# A helical minibinder against Opitutae DnaJ

The target is the molecular chaperone DnaJ from Opitutae, possibly a single domain of it.

Target sequence: MKKSEIFLPKVAAKPGNMLFRFSLGQALYDEGETTSAIPHLKECANSREDWMLPRILLGKAMLADGQDANAKPILEAALQLAVEQDHDDPAKELRSILADF

Starting binder: MSELAEDVVEALIDVLERNIDDPIAPKFAVDLARFNAEESGSEEIKEIYERLKRLRERYSGDPRRAAEEMLRYLRSLQ

Folding the sequences together gives this model.
């Protein structure tokens, strides 16, 4: 059973729960459903300014979906959060991704 | 344990399992538990958050170990 099928009803029951929405968005992304993942990850990112991981996944999903111009500022915001929050490995990955712009 | 708390535990396990190799995973689990405790007002979820927070602090130099201990704890609640 796909993980998105586990989390979809939880999101439907509690649409404001950003943990369930993130789990759905991540599952869709992992399953290759990048277009479907984007709105869920965007809601997660918009819910909190300091939440790094949905921004990383949103930017990656946008790149996979061919939305490079939209992905760039999101990945830049994620990098700023990674640096501010002292997360060296995410910061290194994000710098590598952004170097290709 | 309430149905909401059971669902939160399941989702936290999923996040930790999928991100076990990323040193950010413990912080992410703590943040997600905190968001849910704040939004729900649930004392059960607040206790889960506080326990995850303590595990992150205890194993702060070893994020893989922190995530593994968080999984052990969360699975014990199922």
């Amino acid at each position: 059973m796909k993980k998105s099928e586990i989390f979809l009803p939880k999101v439907a029951a509690k649409p404001g729960n950003m943990l369930f929405r993130f789990s759905l968005g991540q599952a869709l992304y992992d399953e290759g459903e990048t277009t479907s993942a984007i709105p869920h990850l965007k809601e997660c990112a918009n819910s909190r300014e300091d939440w790094m991981l949905p921004r990383i996944l949103l930017g990656k999903a946008m790149l996979a979906d061919g939305q490079d111009a939209n992905a760039k500022p999101i990945l830049e915001a994620a990098l700023q959060l990674a640096v501010e929050q002292d997360h060296d490995d995410p910061a290194k990955e994000l710098r590598s991704i952004l170097a290709d712009f | 344990m309430s149905e909401l708390a059971e669902d939160v535990v399941e989702a936290l396990i999923d996040v930790l399992e999928r991100n076990i190799d990323d040193p950010i995973a413990p912080k992410f689990a703590v943040d997600l538990a905190r968001f849910n405790a704040e939004e729900s007002g649930s004392e059960e979820i607040k206790e889960i958050y506080e326990r995850l927070k303590r595990l992150r602090e205890r194993y702060s130099g070893d994020p893989r170990r922190a995530a593994e201990e968080m999984l052990r704890y969360l699975r014990s609640l199922q």

Every structure here is computed rather than measured, as is every gain, loss or lack of change in binding.

## The periphery and the binder's first helix

Round 1 is E to L at position 38, in the binder's second helix. Carrying it, the binder is predicted to attach less firmly. Neither side chain holds a steady contact with the target, so the contacts don't explain the loss.

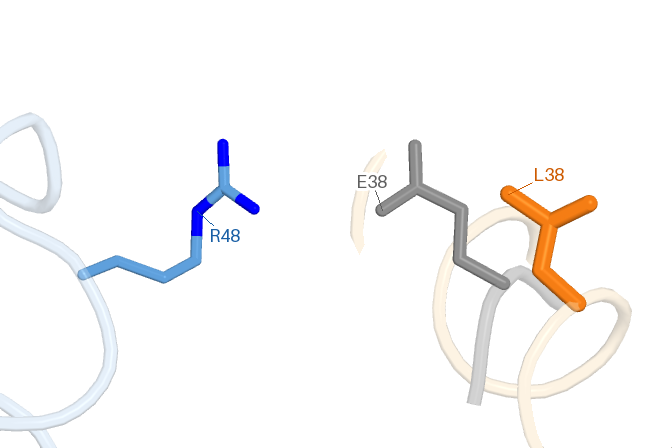
E to L at position 38 near target R48, with the old side chain gray, the new one orange and target residues blue. Each close-up shows one of several predicted models, with close polar atoms joined by dashes; only those that persist from model to model count as bonds in the text.

In round 2, S to E at position 76 is expected to leave affinity about where it was. This position, in the binder's fourth helix, has no lasting contact with the target before or after. With nothing gained, the starting binder remains the working design.

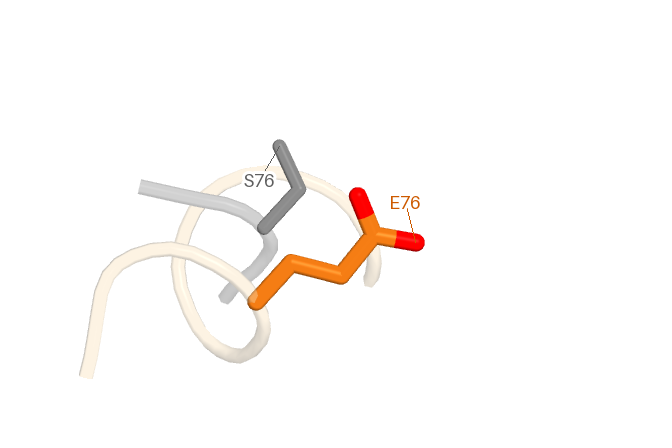
S to E at position 76, with no target residue near enough to draw.

Round 3 pairs A to E at position 11 with V to T at position 15, both in the first helix, and the modelled complex weakens. Binder A11 lies against target F7, L19 and F20. Glutamate hydrogen-bonds to target S23 but gives up F20. Binder V15 rests on target F22, whereas threonine only grazes target Q26. Polar groups probably suit this greasy surface poorly, though we can't divide the blame between the mutations.

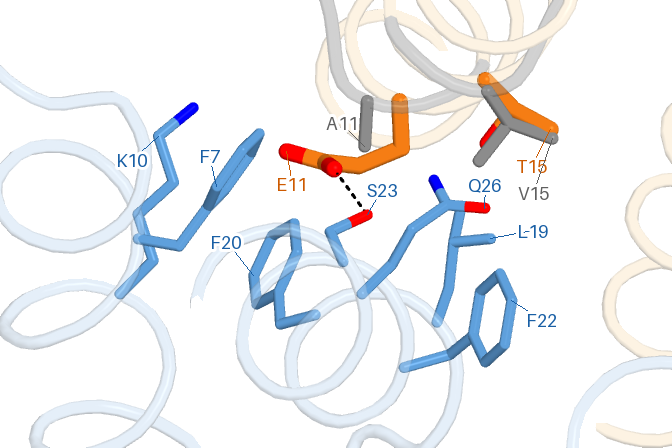
A to E at position 11 and V to T at position 15, with target F7, L19, F20, F22, S23 and Q26.

Round 4, N to D at position 19, is predicted to leave the binder less able to bind. Binder N19 hydrogen-bonds to target Q26. Aspartate loses that bond and sits against target L53 as the pose shifts. The likely trouble is that a carboxylate cannot donate a hydrogen bond as the amide can, and makes a poor neighbour for leucine.

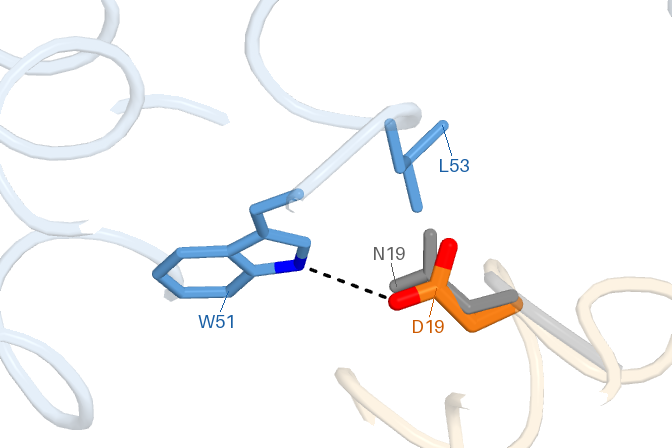
N to D at position 19 by target W51 and L53, with the old binder overlaid on the new pose.

## The binder's second helix

The round 5 variant, I to A at position 24 with K to R at position 27, behaves in the prediction as an improved binder. Binder I24 leans on target H87, which alanine scarcely reaches. Meanwhile R27 settles against H87, where lysine had no steady partner. Arginine's flat guanidinium group may suit the histidine ring, but neither mutation is tested alone here. Both go into the working design.

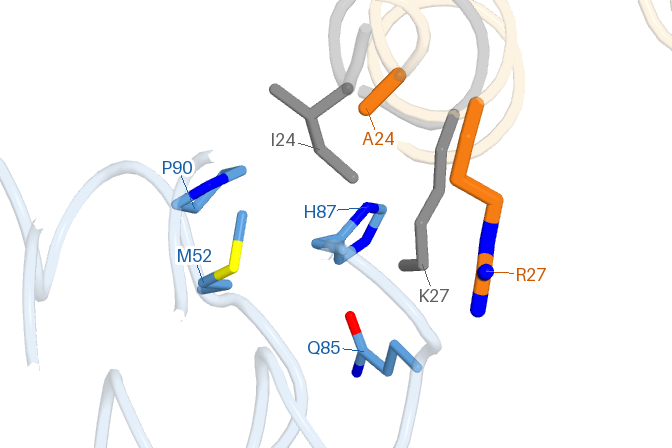
I to A at position 24 and K to R at position 27, with target M52, Q85, H87 and P90.

With F to V at position 28 in round 6, the computed attachment is less firm. Binder F28 covers target M52 and L53, while valine keeps only L53. The shorter side chain presumably leaves part of this hydrophobic patch unfilled, and its branched shape is less comfortable in a helix.

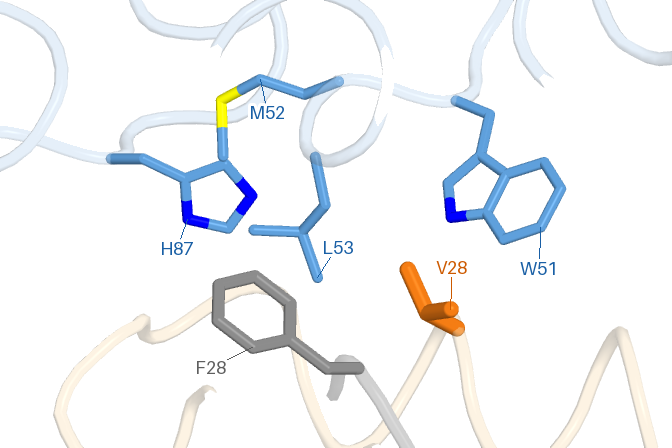
F to V at position 28, with target W51, M52, L53 and H87.

In round 7, E to W at position 38 together with E to H at position 39 is expected to lower affinity sharply. In the current working design, binder E38 forms a salt bridge with target R48, and binder E39 lies against target M18 and hydrogen-bonds to its backbone. Both carboxylates are now gone, and the variant has no reliable docking arrangement from which to read new contacts.

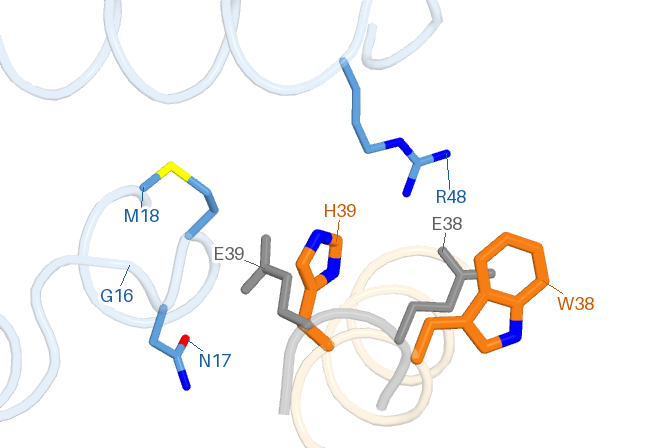
E to W at position 38 and E to H at position 39, with target G16, N17, M18 and R48.

Round 8 takes E to W at position 38 alone, and the predicted complex weakens greatly. Again the binder cannot be placed with confidence. Tryptophan is therefore enough to do the damage, perhaps by putting a bulky neutral ring where an acid faced target R48. The effect of histidine at 39 stays unknown.

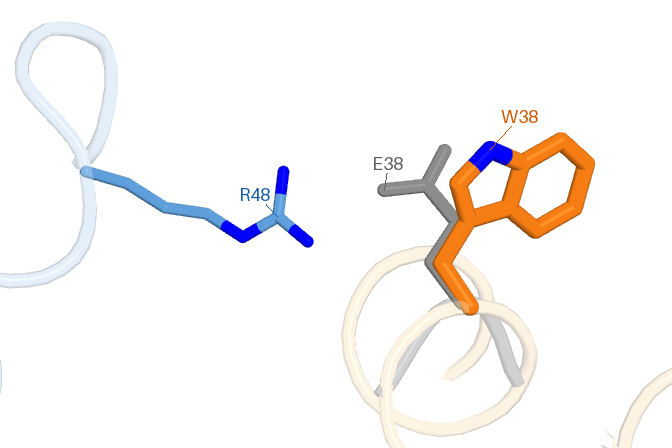
E to W at position 38 near target R48, with the variant overlaid on the earlier design's pose.

Round 9 combines F to L at position 28 with F to Y at position 35, which is predicted to make the binder less able to bind. Binder L28 touches target W51 instead of M52 and L53. Binder Y35 leaves target R48 and W51 to rest on M18 and hydrogen-bond to the backbone of G16. The binder's R27 also loses target H87, and its E38 loses the salt bridge. The result fits a need for a large ring at 28, although tyrosine could be contributing.

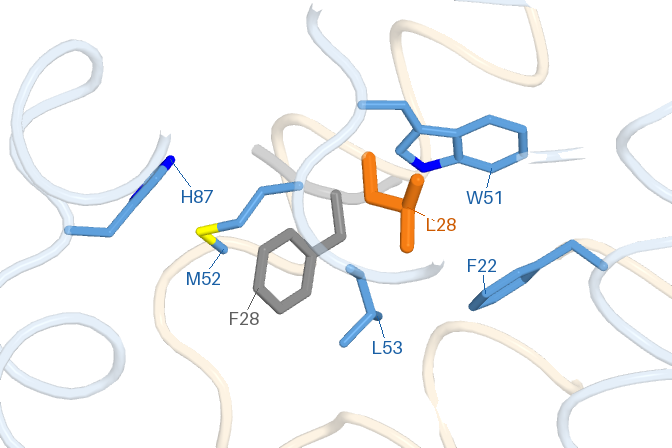
F to L at position 28, with target F22, W51, M52, L53 and H87.

## Polar contacts and the face around target F7

The round 10 variant, R to E at position 18, is modelled as a severely compromised binder. Binder R18, in the first helix, lies along target Q26 and forms a salt bridge with target D30. No trustworthy pose emerges with glutamate. Reversing the charge probably turns attraction to D30 into repulsion.

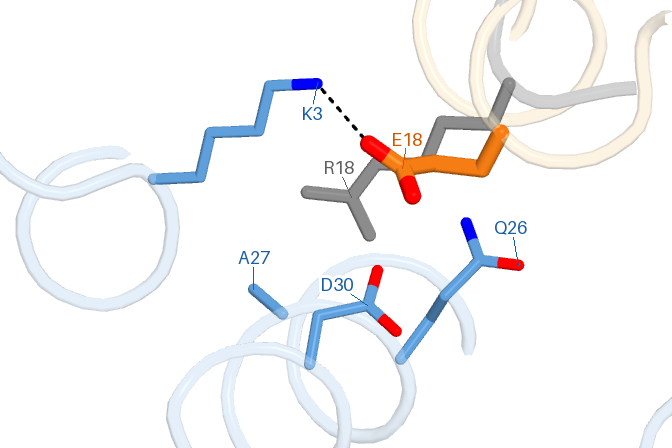
R to E at position 18, with target K3, Q26, A27 and D30.

Carrying N to H at position 36, the round 11 binder is predicted to hold on far less firmly. Binder N36, in the second helix, hydrogen-bonds to target N17 and fits against target L19. The histidine variant has no convincing placement. I suspect the ring is too large, or presents its nitrogens at an unsuitable angle, for a spot the small amide fits.

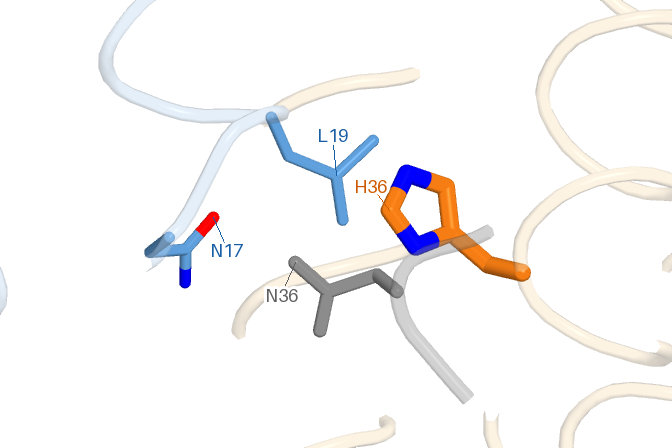
N to H at position 36, with target N17 and L19.

In round 12, L to S at position 4 with D to H at position 14 is expected to leave affinity essentially intact. Binder L4 rests on target K14 and F20, and serine substitutes a hydrogen bond to K14. Binder H14 stays against target K3 and F7, without aspartate's salt bridge to K3. These first-helix positions seem tolerant, unless the two effects cancel. Neither mutation is kept.

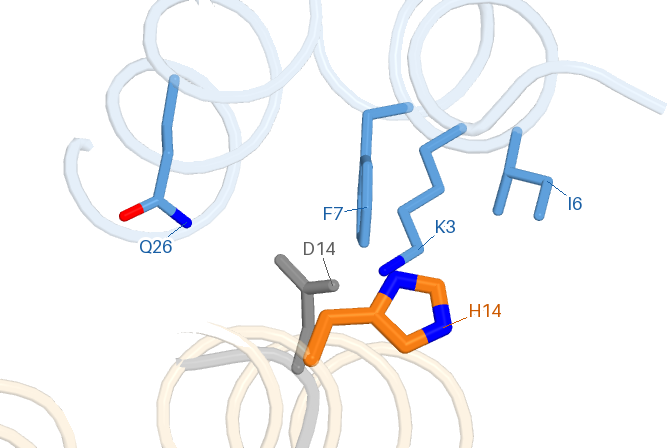
D to H at position 14, with target K3, I6, F7 and Q26.

Owing to A to G at position 11, the computed complex in round 13 weakens a great deal. Alanine's methyl group sits against target F7 and L19, whereas glycine only brushes L19 and S23. Further along the helix, binder L4 and D7 lose packing contacts, and new salt bridges to target K14 evidently don't compensate. Glycine probably both leaves a gap and loosens the helix.

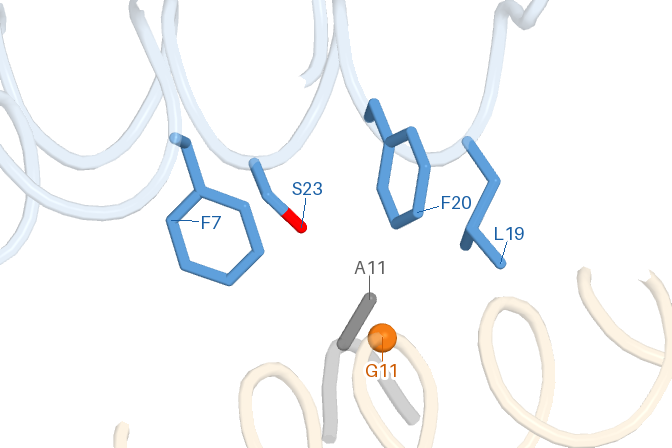
A to G at position 11, with target F7, L19, F20 and S23.

Round 14, E to Y at position 38, is predicted to leave the binder much less able to bind. The salt bridge to target R48 goes, tyrosine finds no steady partner, and binder F35 comes off target W51. Leucine, tryptophan and tyrosine have now all fared worse than glutamate. Since leucine did so when no steady bridge was present, I infer a broader preference for an acidic or polar residue here.

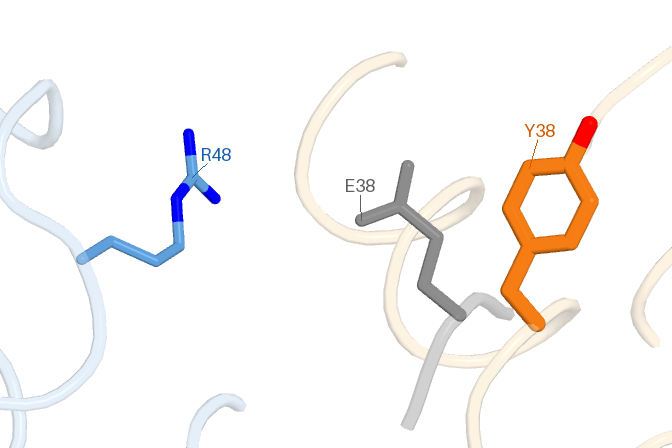
E to Y at position 38, near target R48.

The round 15 variant, L to R at position 4 with D to S at position 14, comes out as a better predicted binder. Binder R4 gives up leucine's contacts with target K14 and F20. Binder S14 loses the salt bridge and only skims target K3 and Q26. The pose shifts, bringing binder A24 onto target P90 and binder R27 onto target M52. The local contacts don't account for the gain, so the reseating may matter more. Both mutations join the working design, with neither singled out.

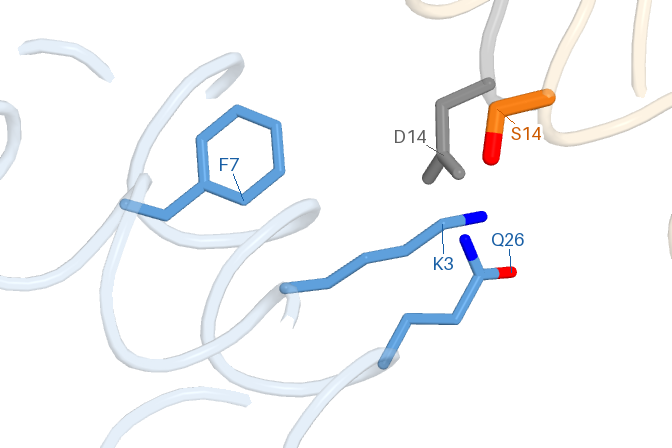
D to S at position 14, with target K3, F7 and Q26.

## The hydrophobic surface from target L19 to L53

With L to F at position 32 in round 16, the binder is predicted to attach less firmly. Binder L32 sits on target L19 and W51. Phenylalanine reaches M18 and F22 as well, but the pose moves, and binder A24 and R27 lose target P90 and M52. The ring touches more yet may be too bulky to let the helix seat well.

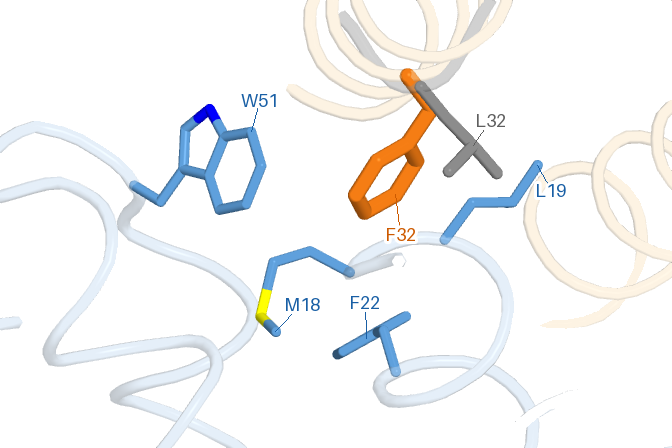
L to F at position 32 with target M18, L19, F22 and W51, the old binder overlaid on the new pose.

In round 17, A to I at position 24 is expected to raise affinity. Binder A24 touches target P90, while isoleucine, in a shifted pose, meets target M52, L53 and H87. The larger side chain plausibly fills this nonpolar corner better. It enters the working design, restoring the starting residue. That hints that arginine drove the gain in round 5, though the background has since changed.

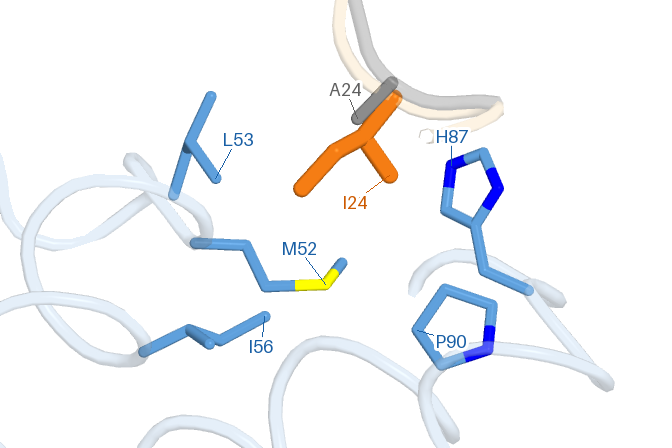
A to I at position 24 with target M52, L53, I56, H87 and P90, the old binder overlaid on the new pose.

Owing to A to M at position 11, the modelled complex in round 18 weakens drastically. Binder A11 nestles among target F7, L19 and F20, and methionine yields no dependable pose. Together with glycine and the paired glutamate mutation, this suggests a site with room for a methyl group and little more.

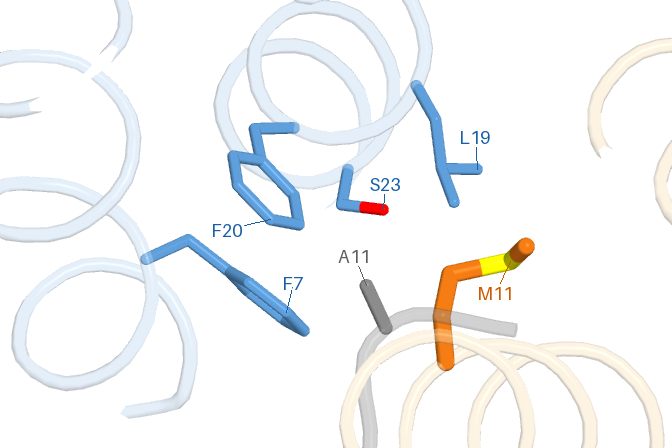
A to M at position 11, with target F7, L19, F20 and S23.

## The interface as a whole

The best design comes from round 17. It is predicted to bind far better than the start, with a confidently modelled interface. It differs by L to R at position 4, D to S at position 14 and K to R at position 27.

Final binder: MSERAEDVVEALISVLERNIDDPIAPRFAVDLARFNAEESGSEEIKEIYERLKRLRERYSGDPRRAAEEMLRYLRSLQ

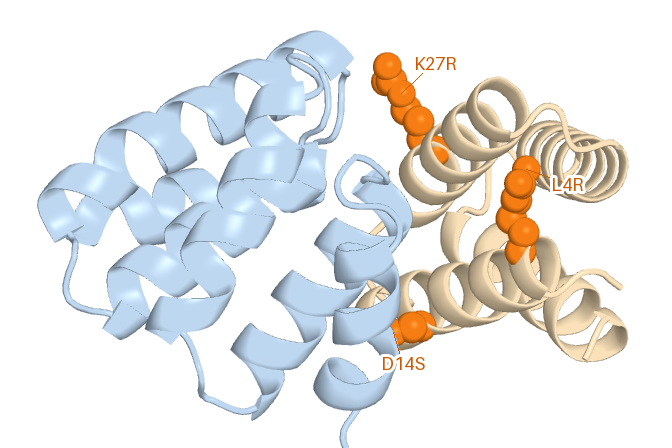
The final complex, with the target pale blue, the binder pale orange and side chains that differ from the start as orange spheres.

The predictions favor two helices with closely fitted nonpolar side chains. On the binder's first helix, that means alanine at 11 against target F7, L19 and F20, with V8 and L12 on target L19 and V15 on target F22. On the second, it means isoleucine at 24 by target M52, L53 and H87, phenylalanine at 28 over target F22, W51, L53 and P54, and leucine at 32 on target L19 and W51.

Around that core, they favor arginine at 18 for target D30, and asparagines at 19 and 36 for target Q26 and N17. Binder R27 ends up forming a salt bridge with target D50 and a hydrogen bond to target Q85, while binder D7 and E10 pair with target K10. Glutamate is preferred at 38, although its bridge to target R48 appears in only some poses. Positions 4, 14 and 76 look more forgiving.

The computed results argue against shrinking or enlarging the side chain at 11, a smaller residue at 28, a ring at 32 or 36, an acid at 18 or 19, and a hydrophobic or aromatic residue at 38.